Researcher: Which surface does this antibody Fv cover on its target, an acyl carrier protein from Burkholderiales?

Target: MTTTTLAGIRQAVIDSVQAIAPEADFAALDPRRPFREELDLDSFDFLNVLIELHARLGVEIPEADYARVGTLEALLAYLAARLDARSGP

Starting design: VH: QVHLQQSGAELMKPGASVKISCKATGYNVAIHWTEWVKQRPGHGLEWLGEINPWLRYIHYNEKFKGKATFTTDTSSNTAYMQLSSLTSEDSAVYYCSRSPPGIGMDYWGQGTSVTVSS VL: DIVMTQATPSIPVTPGESVSISCRSNKSLLDSDGNIKLYWFLQRPGQSPRLLIFRASNRFSGVPDRFSGSGSGTAFTLRISRVEAADVGIYFCLQQLERPATFGAGTKLELK

Predicted structure:
Amino acid sequence: MTTTTLAGIRQAVIDSVQAIAPEADFAALDPRRPFREELDLDSFDFLNVLIELHARLGVEIPEADYARVGTLEALLAYLAARLDARSGP
Amino acid sequence: QVHLQQSGAELMKPGASVKISCKATGYNVAIHWTEWVKQRPGHGLEWLGEINPWLRYIHYNEKFKGKATFTTDTSSNTAYMQLSSLTSEDSAVYYCSRSPPGIGMDYWGQGTSVTVSS
Amino acid sequence: DIVMTQATPSIPVTPGESVSISCRSNKSLLDSDGNIKLYWFLQRPGQSPRLLIFRASNRFSGVPDRFSGSGSGTAFTLRISRVEAADVGIYFCLQQLERPATFGAGTKLELK
């Protein structure tokens, strides 16, 4: 909890998405496209991803911000800002 | 402030390879998109592709796949593009640019001229 | 690939006049996030491109308010009011809705 790196945030997002969509191929996922469309997730699945992220990172994303976190790139940037994260080794 | 400094002009022979550098100041290249763009007279601007090290994602324009290779060196805050198997078609000015989400290609390097002799 | 067309290669203008530069796409640039993925750049002689307008209508930081962008779907316009000598150069539109990103051929603005 005292150290949150950019690498750690990326891994937490991968793990949270894979908890809901275990066959997600992150090498093939376009991080600039809505990952719901890329992974064929419904709104319930999307909420479950956010719940998994909250469990791993302690960040609760309010509904007002859902439109801001629909792509992998946007979600990662959002979490980095909320956690004031820095580059790590 | 945000600045991208590219390496100098290159005069190359056909069949050689060249590596163009793009050193970033004022932001961390490791967590931003770097775009690469080619400009030839009479052919306008062509997007070559993009890389984001944090996302571990690279996309090459299919027309340039196998021609261009993108890398980054996070310790020097520098992006690179290598062009292989050079031909006269590769003679152009090449630009790097960063591309923040929601804004696009906001800052550009000064360009690197590559000339491939016949 | 999305084709971007700037039908007018050159526009002569008198300083103080207003001018409009057109750009068309062969596919709607409206993304599922509600944003229009259309961008405008100026390349002055001997310089790299500079961003003017992002997402069709938003001025980039430091761009004078005499530049404005408009349009929807497949037809877009960059308007420059009270043209100045510093506005000379080639104006490009760009789409970033789909890869590969693609540019228009450019419209050169010349003082006359």

Modeller: It covers a helical patch around target Leu6, Arg10, Glu73 and Leu76, and a neighbouring loop bearing Asp30, Pro31, Arg32 and Arg33. Numbering is sequential along each chain. All structures and effects here are computed predictions, not measurements.

Researcher: What does heavy-chain tryptophan 33 to serine do in CDR-H1?

Modeller: Predicted affinity is about unchanged. Serine keeps the hydrogen bond to target Glu73 but loses the ring's packing against Pro31 and Arg32. New packing elsewhere may compensate. The baseline, our best design so far, stays.

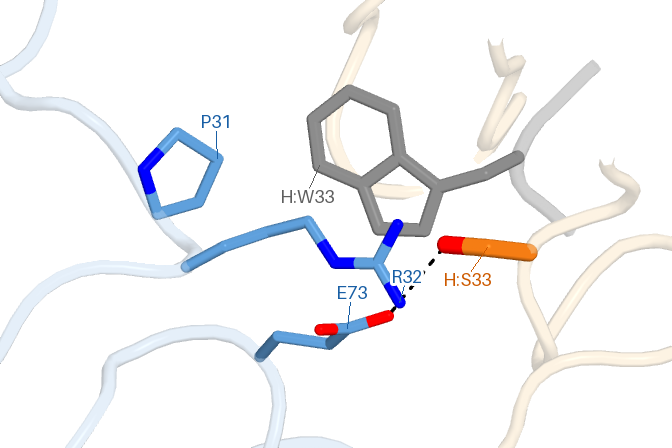
Heavy-chain tryptophan 33 to serine near target Pro31, Arg32 and Glu73, with the old side chain gray, the new orange and target residues blue. Only one of the repeated predictions is pictured each time, with dashes for its possible hydrogen bonds; the discussion ignores those that don't recur across predictions.

Researcher: And heavy-chain tryptophan 54 to phenylalanine with leucine 55 to threonine, in CDR-H2?

Modeller: This candidate is far less likely to bind, by the model. The original residues cover target Leu6, Ile9, Pro31 and Leu76. Shrinking both might loosen that fit, but no reliable pose emerges to show it.

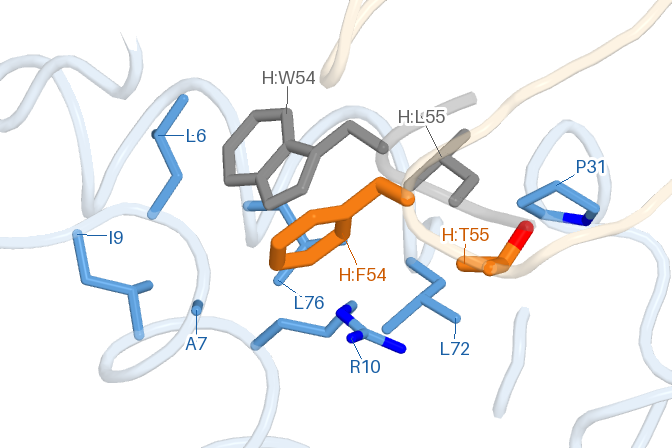
Heavy-chain tryptophan 54 to phenylalanine and leucine 55 to threonine near target Leu6, Pro31 and Leu76.

Researcher: What about heavy-chain serine 99 to arginine with light-chain aspartate 31 to tyrosine?

Modeller: The calculation strongly disfavors them, and the placement becomes uncertain. The serine hydrogen-bonds to target Arg32 and the aspartate pairs with Arg33. Adding positive charge and removing negative charge probably suits these arginines poorly.

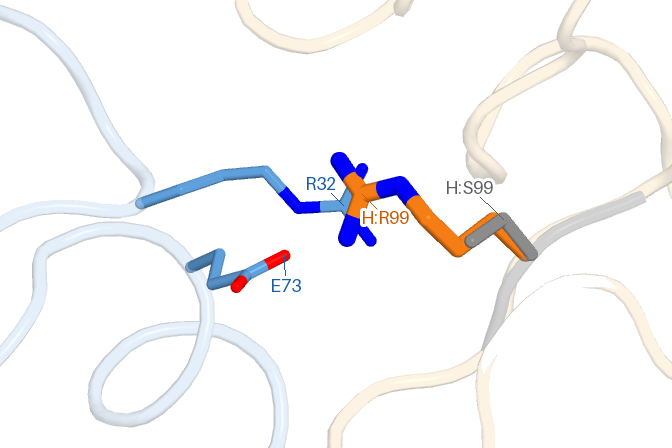
Heavy-chain serine 99 to arginine, overlaid on the earlier pose, near target Arg32 and Glu73.

Researcher: How does heavy-chain arginine 56 to tyrosine fare in CDR-H2?

Modeller: It is expected neither to help nor to hurt. Both side chains lie against target Arg10, so removing the like charge apparently gains little by itself.

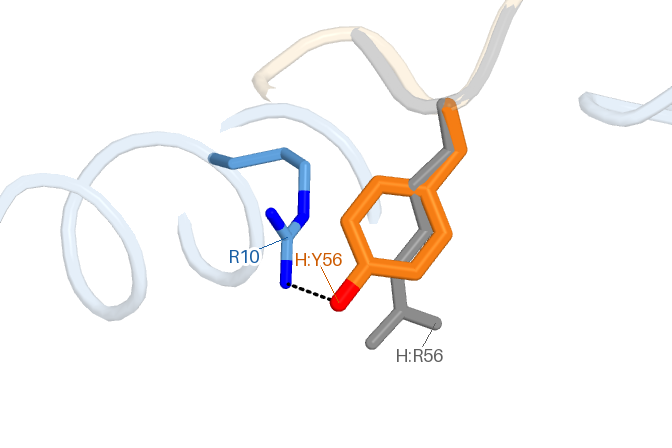
Heavy-chain arginine 56 to tyrosine beside target Arg10.

Researcher: And next door, heavy-chain tyrosine 57 to tryptophan?

Modeller: The calculation has no real preference. The larger ring extends its contact from target Asp30 and Pro31 to Ala28 and Leu29, without evident benefit.

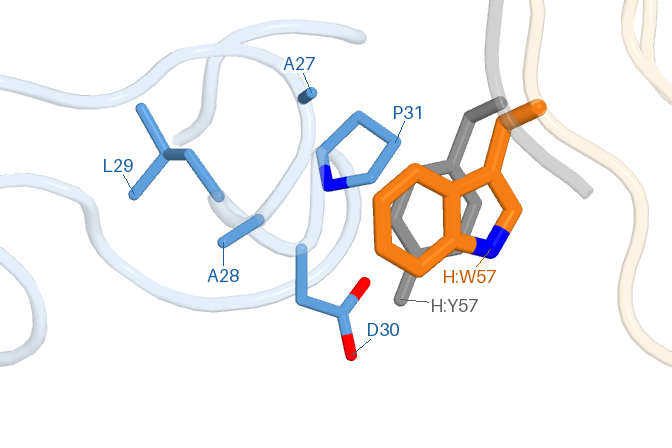
Heavy-chain tyrosine 57 to tryptophan along target Ala27 through Pro31.

Researcher: Suppose heavy-chain tyrosine 57 to tryptophan comes with arginine 56 to histidine?

Modeller: Predicted affinity stays level with the baseline. Tryptophan again spreads along the target loop, while histidine rests on Arg10 without forming a salt bridge.

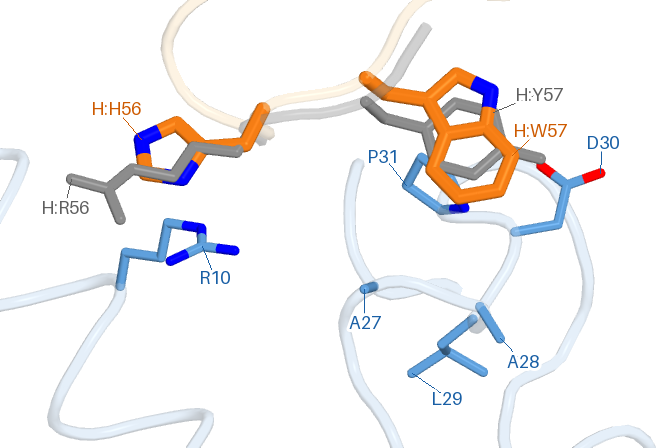
Heavy-chain tyrosine 57 to tryptophan and arginine 56 to histidine near target Arg10, Asp30 and Pro31.

Researcher: What if heavy-chain tyrosine 57 to tryptophan joins tryptophan 33 to serine?

Modeller: That is expected to be a stronger binder, and becomes the baseline. Serine retains the bond to target Glu73, and the new tryptophan covers Asp30 and Pro31 as tyrosine did. Heavy-chain Leu55 and Pro101 gain packing on target Leu72 and Ala74, but they do so with serine alone too. The contacts don't explain why two neutral replacements help together.

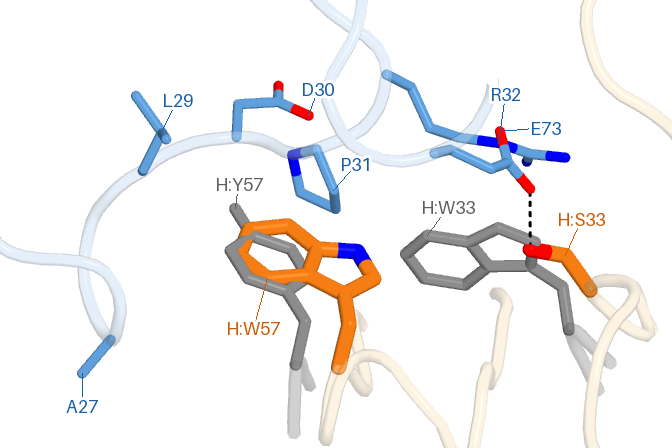
Heavy-chain tyrosine 57 to tryptophan and tryptophan 33 to serine near target Asp30, Pro31, Arg32 and Glu73.

Researcher: How about heavy-chain histidine 32 to tyrosine, tryptophan 54 to phenylalanine and arginine 56 to glutamate, plus light-chain glutamate 98 to aspartate?

Modeller: Predicted affinity increases, and all four carry forward. Glutamate turns a like-charge contact with target Arg10 into a salt bridge. Phenylalanine loses tryptophan's hydrogen bonds but still packs against Leu6, Ile9, Arg10, Leu76 and Ala80. Tyrosine only grazes Ala77, and the light-chain position makes no lasting contact either way. The salt bridge is a plausible contributor, though no replacement is isolated.

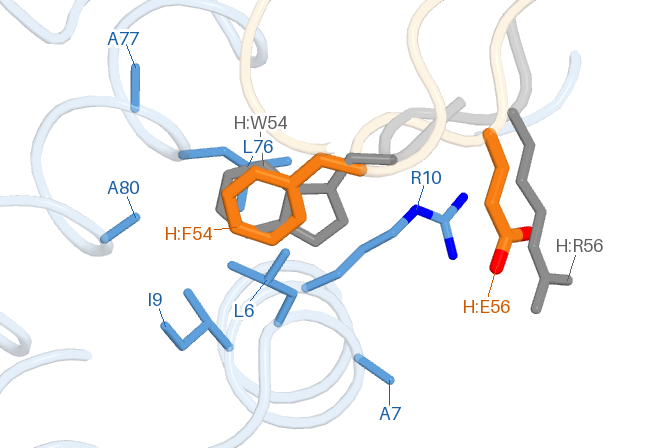
Heavy-chain tryptophan 54 to phenylalanine and arginine 56 to glutamate near target Leu6, Ile9, Arg10 and Leu76.

Researcher: Then heavy-chain phenylalanine 54 to isoleucine with glutamate 56 to arginine?

Modeller: The pair is expected to hurt greatly. Isoleucine no longer reaches target Ile9 or Ala80, and arginine puts a positive charge back beside Arg10. Both changes probably contribute.

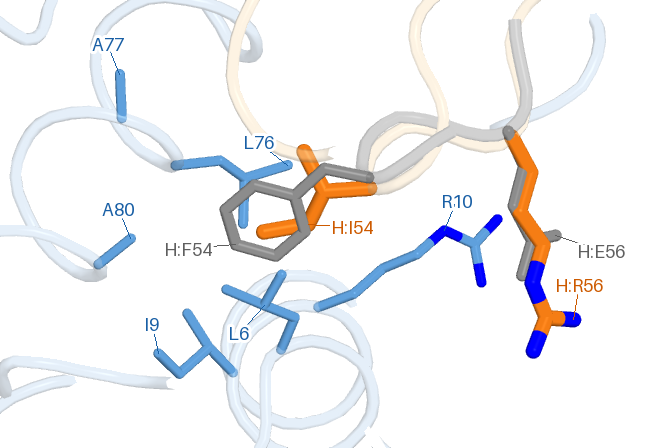
Heavy-chain phenylalanine 54 to isoleucine and glutamate 56 to arginine near target Ile9, Arg10 and Ala80.

Researcher: What about heavy-chain asparagine 28 to glycine, tyrosine 32 to tryptophan and serine 33 to valine, with light-chain aspartate 31 to asparagine?

Modeller: A much weaker binder is expected, with no dependable pose. The first two positions merely brush the target. However, valine's side chain cannot make serine's hydrogen bonds, now to target Arg32 and Glu73, and asparagine lacks the charge that pairs with Arg33. Either loss could matter.

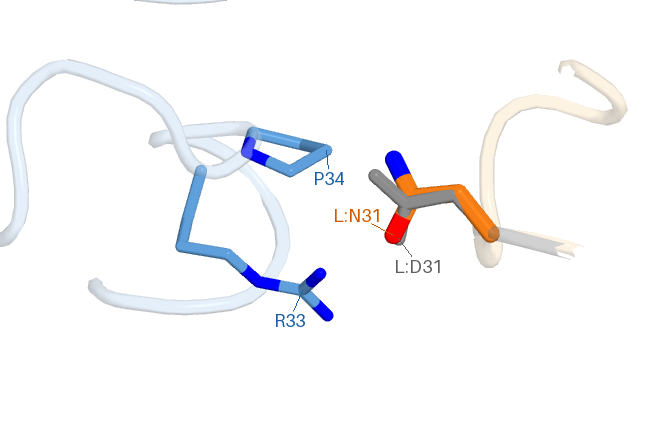
Light-chain aspartate 31 to asparagine, overlaid on the earlier pose, near target Arg33 and Pro34.

Researcher: And light-chain serine 32 to leucine in CDR-L1, with arginine 99 to tyrosine in CDR-L3?

Modeller: They are disfavored by the calculation. Leucine trades a hydrogen bond to target Glu37 for packing. Tyrosine removes a like charge near Arg32, but replaces the salt bridge to Asp30 with a hydrogen bond and packing. These acidic residues seem to prefer their original polar partners.

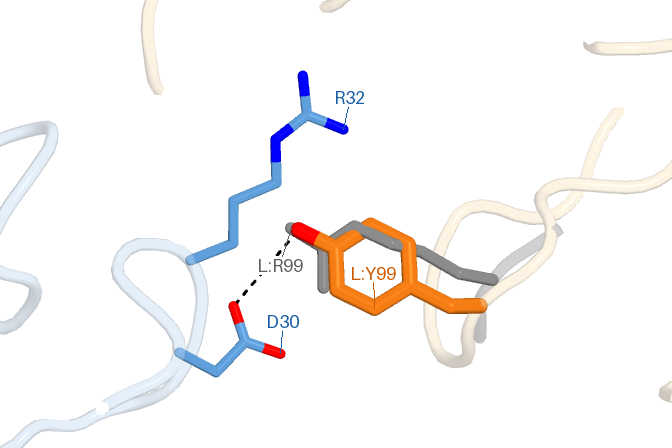
Light-chain arginine 99 to tyrosine near target Asp30 and Arg32.

Researcher: What follows from heavy-chain glutamate 35 to proline with light-chain leucine 97 to arginine?

Modeller: The candidate is about as likely to bind, by the model, so the baseline stands. Proline gives up a salt bridge to target Arg32, and nearby hydrogen bonds go too. The arginine, previously a noncontacting leucine, makes a backbone hydrogen bond with target Arg33 despite their like charges, and light-chain Asp98 gains a salt bridge there. Gains and losses may cancel.

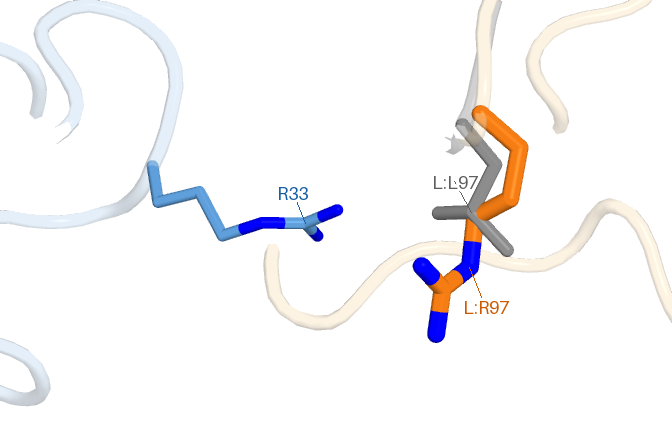
Light-chain leucine 97 to arginine beside target Arg33.

Researcher: What does heavy-chain phenylalanine 54 to isoleucine do alone?

Modeller: Predicted affinity decreases. Isoleucine keeps target Leu6 and Leu76 but loses Ile9, Arg10 and Ala80. A broad aromatic ring seems to fill this patch better than a branched side chain.

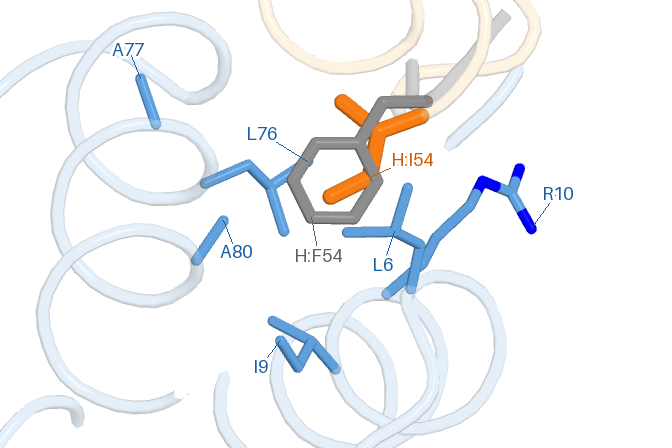
Heavy-chain phenylalanine 54 to isoleucine near target Leu6, Ile9, Leu76 and Ala80.

Researcher: And heavy-chain glutamate 56 to glycine?

Modeller: Predicted affinity decreases sharply. Glycine hardly meets target Arg10, losing both packing and the salt bridge. It may also make the loop more flexible, so charge need not be the whole explanation.

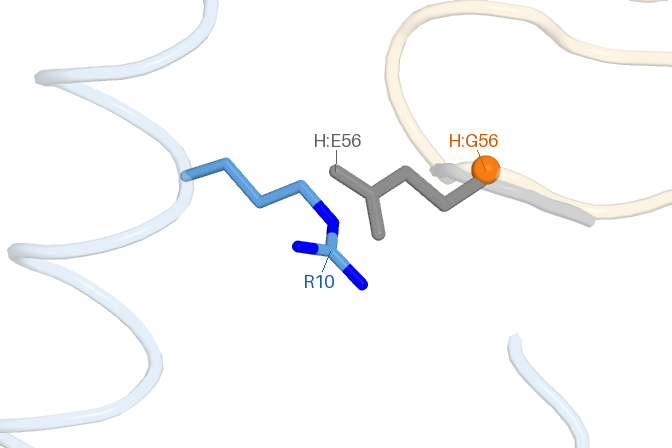
Heavy-chain glutamate 56 to glycine beside target Arg10.

Researcher: How about heavy-chain tyrosine 32 to lysine, tryptophan 57 to aspartate and proline 101 to leucine, with light-chain serine 32 to methionine?

Modeller: This set is heavily disfavored by the calculation, and its pose is unresolved. Aspartate would put a like charge by target Asp30, leucine could disturb proline's fit against Glu73, Ala74 and Ala77, and methionine would forfeit the bond to Glu37. Their effects, and lysine's, cannot be separated.

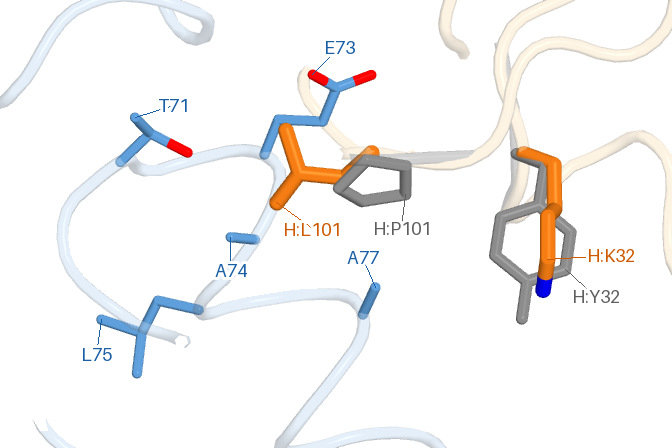
Heavy-chain proline 101 to leucine and tyrosine 32 to lysine, overlaid on the earlier pose, near target Glu73, Ala74 and Ala77.

Researcher: What about heavy-chain leucine 55 to threonine alone?

Modeller: It is expected to help, and is kept. Threonine preserves the backbone hydrogen bond to target Arg10 and packing on Pro31, Leu72 and Glu73, but leaves Leu76. Heavy-chain Glu50 now packs against target Arg32, perhaps reflecting a closer fit. Heavy-chain Phe54 and Thr55 together are strongly disfavored in the starting design, so their value evidently depends on the surrounding replacements.

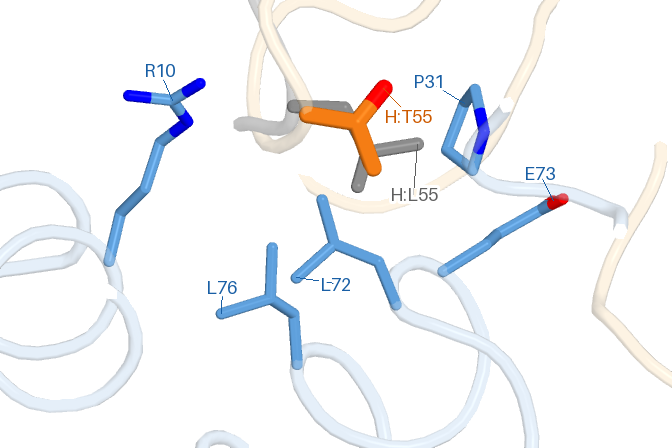
Heavy-chain leucine 55 to threonine near target Arg10, Pro31, Leu72, Glu73 and Leu76.

Researcher: Which design comes out best overall?

Modeller: That one, which is expected to be a much stronger binder than the start. It carries heavy-chain Tyr32, Ser33, Phe54, Thr55, Glu56 and Trp57, plus light-chain Asp98.

Final design: VH: QVHLQQSGAELMKPGASVKISCKATGYNVAIYSTEWVKQRPGHGLEWLGEINPFTEWIHYNEKFKGKATFTTDTSSNTAYMQLSSLTSEDSAVYYCSRSPPGIGMDYWGQGTSVTVSS VL: DIVMTQATPSIPVTPGESVSISCRSNKSLLDSDGNIKLYWFLQRPGQSPRLLIFRASNRFSGVPDRFSGSGSGTAFTLRISRVEAADVGIYFCLQQLDRPATFGAGTKLELK

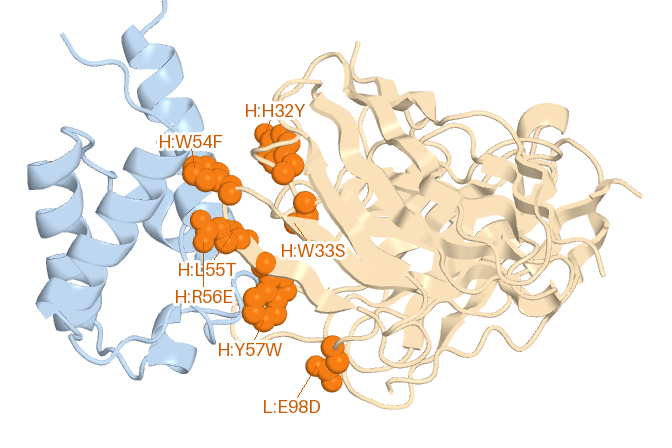
The final complex, with the target pale blue, the binder pale orange and side chains differing from the start as orange spheres.

Researcher: So what does this target want from a binder?

Modeller: The predictions favor an aromatic ring at heavy-chain 54 over target Leu6, Ile9 and Leu76, with glutamate at heavy-chain 56 facing Arg10. In that setting, they prefer threonine at heavy-chain 55. They also favor heavy-chain Ser33, bonding to target Arg32 and Glu73, together with heavy-chain Trp57 over target Pro31.

The best design retains heavy-chain Pro101 against the helix, and heavy-chain Glu35, Glu50 and Ser99 around target Arg32, though that Glu35 can go in one combination. Light-chain Asp31, Ser32 and Arg99 supply polar partners for target Arg33, Glu37 and Asp30, respectively.

The predictions argue against isoleucine at heavy-chain 54, glycine at heavy-chain 56, and combinations that strip those light-chain partners. They also caution against assuming that a replacement behaves alike in every background.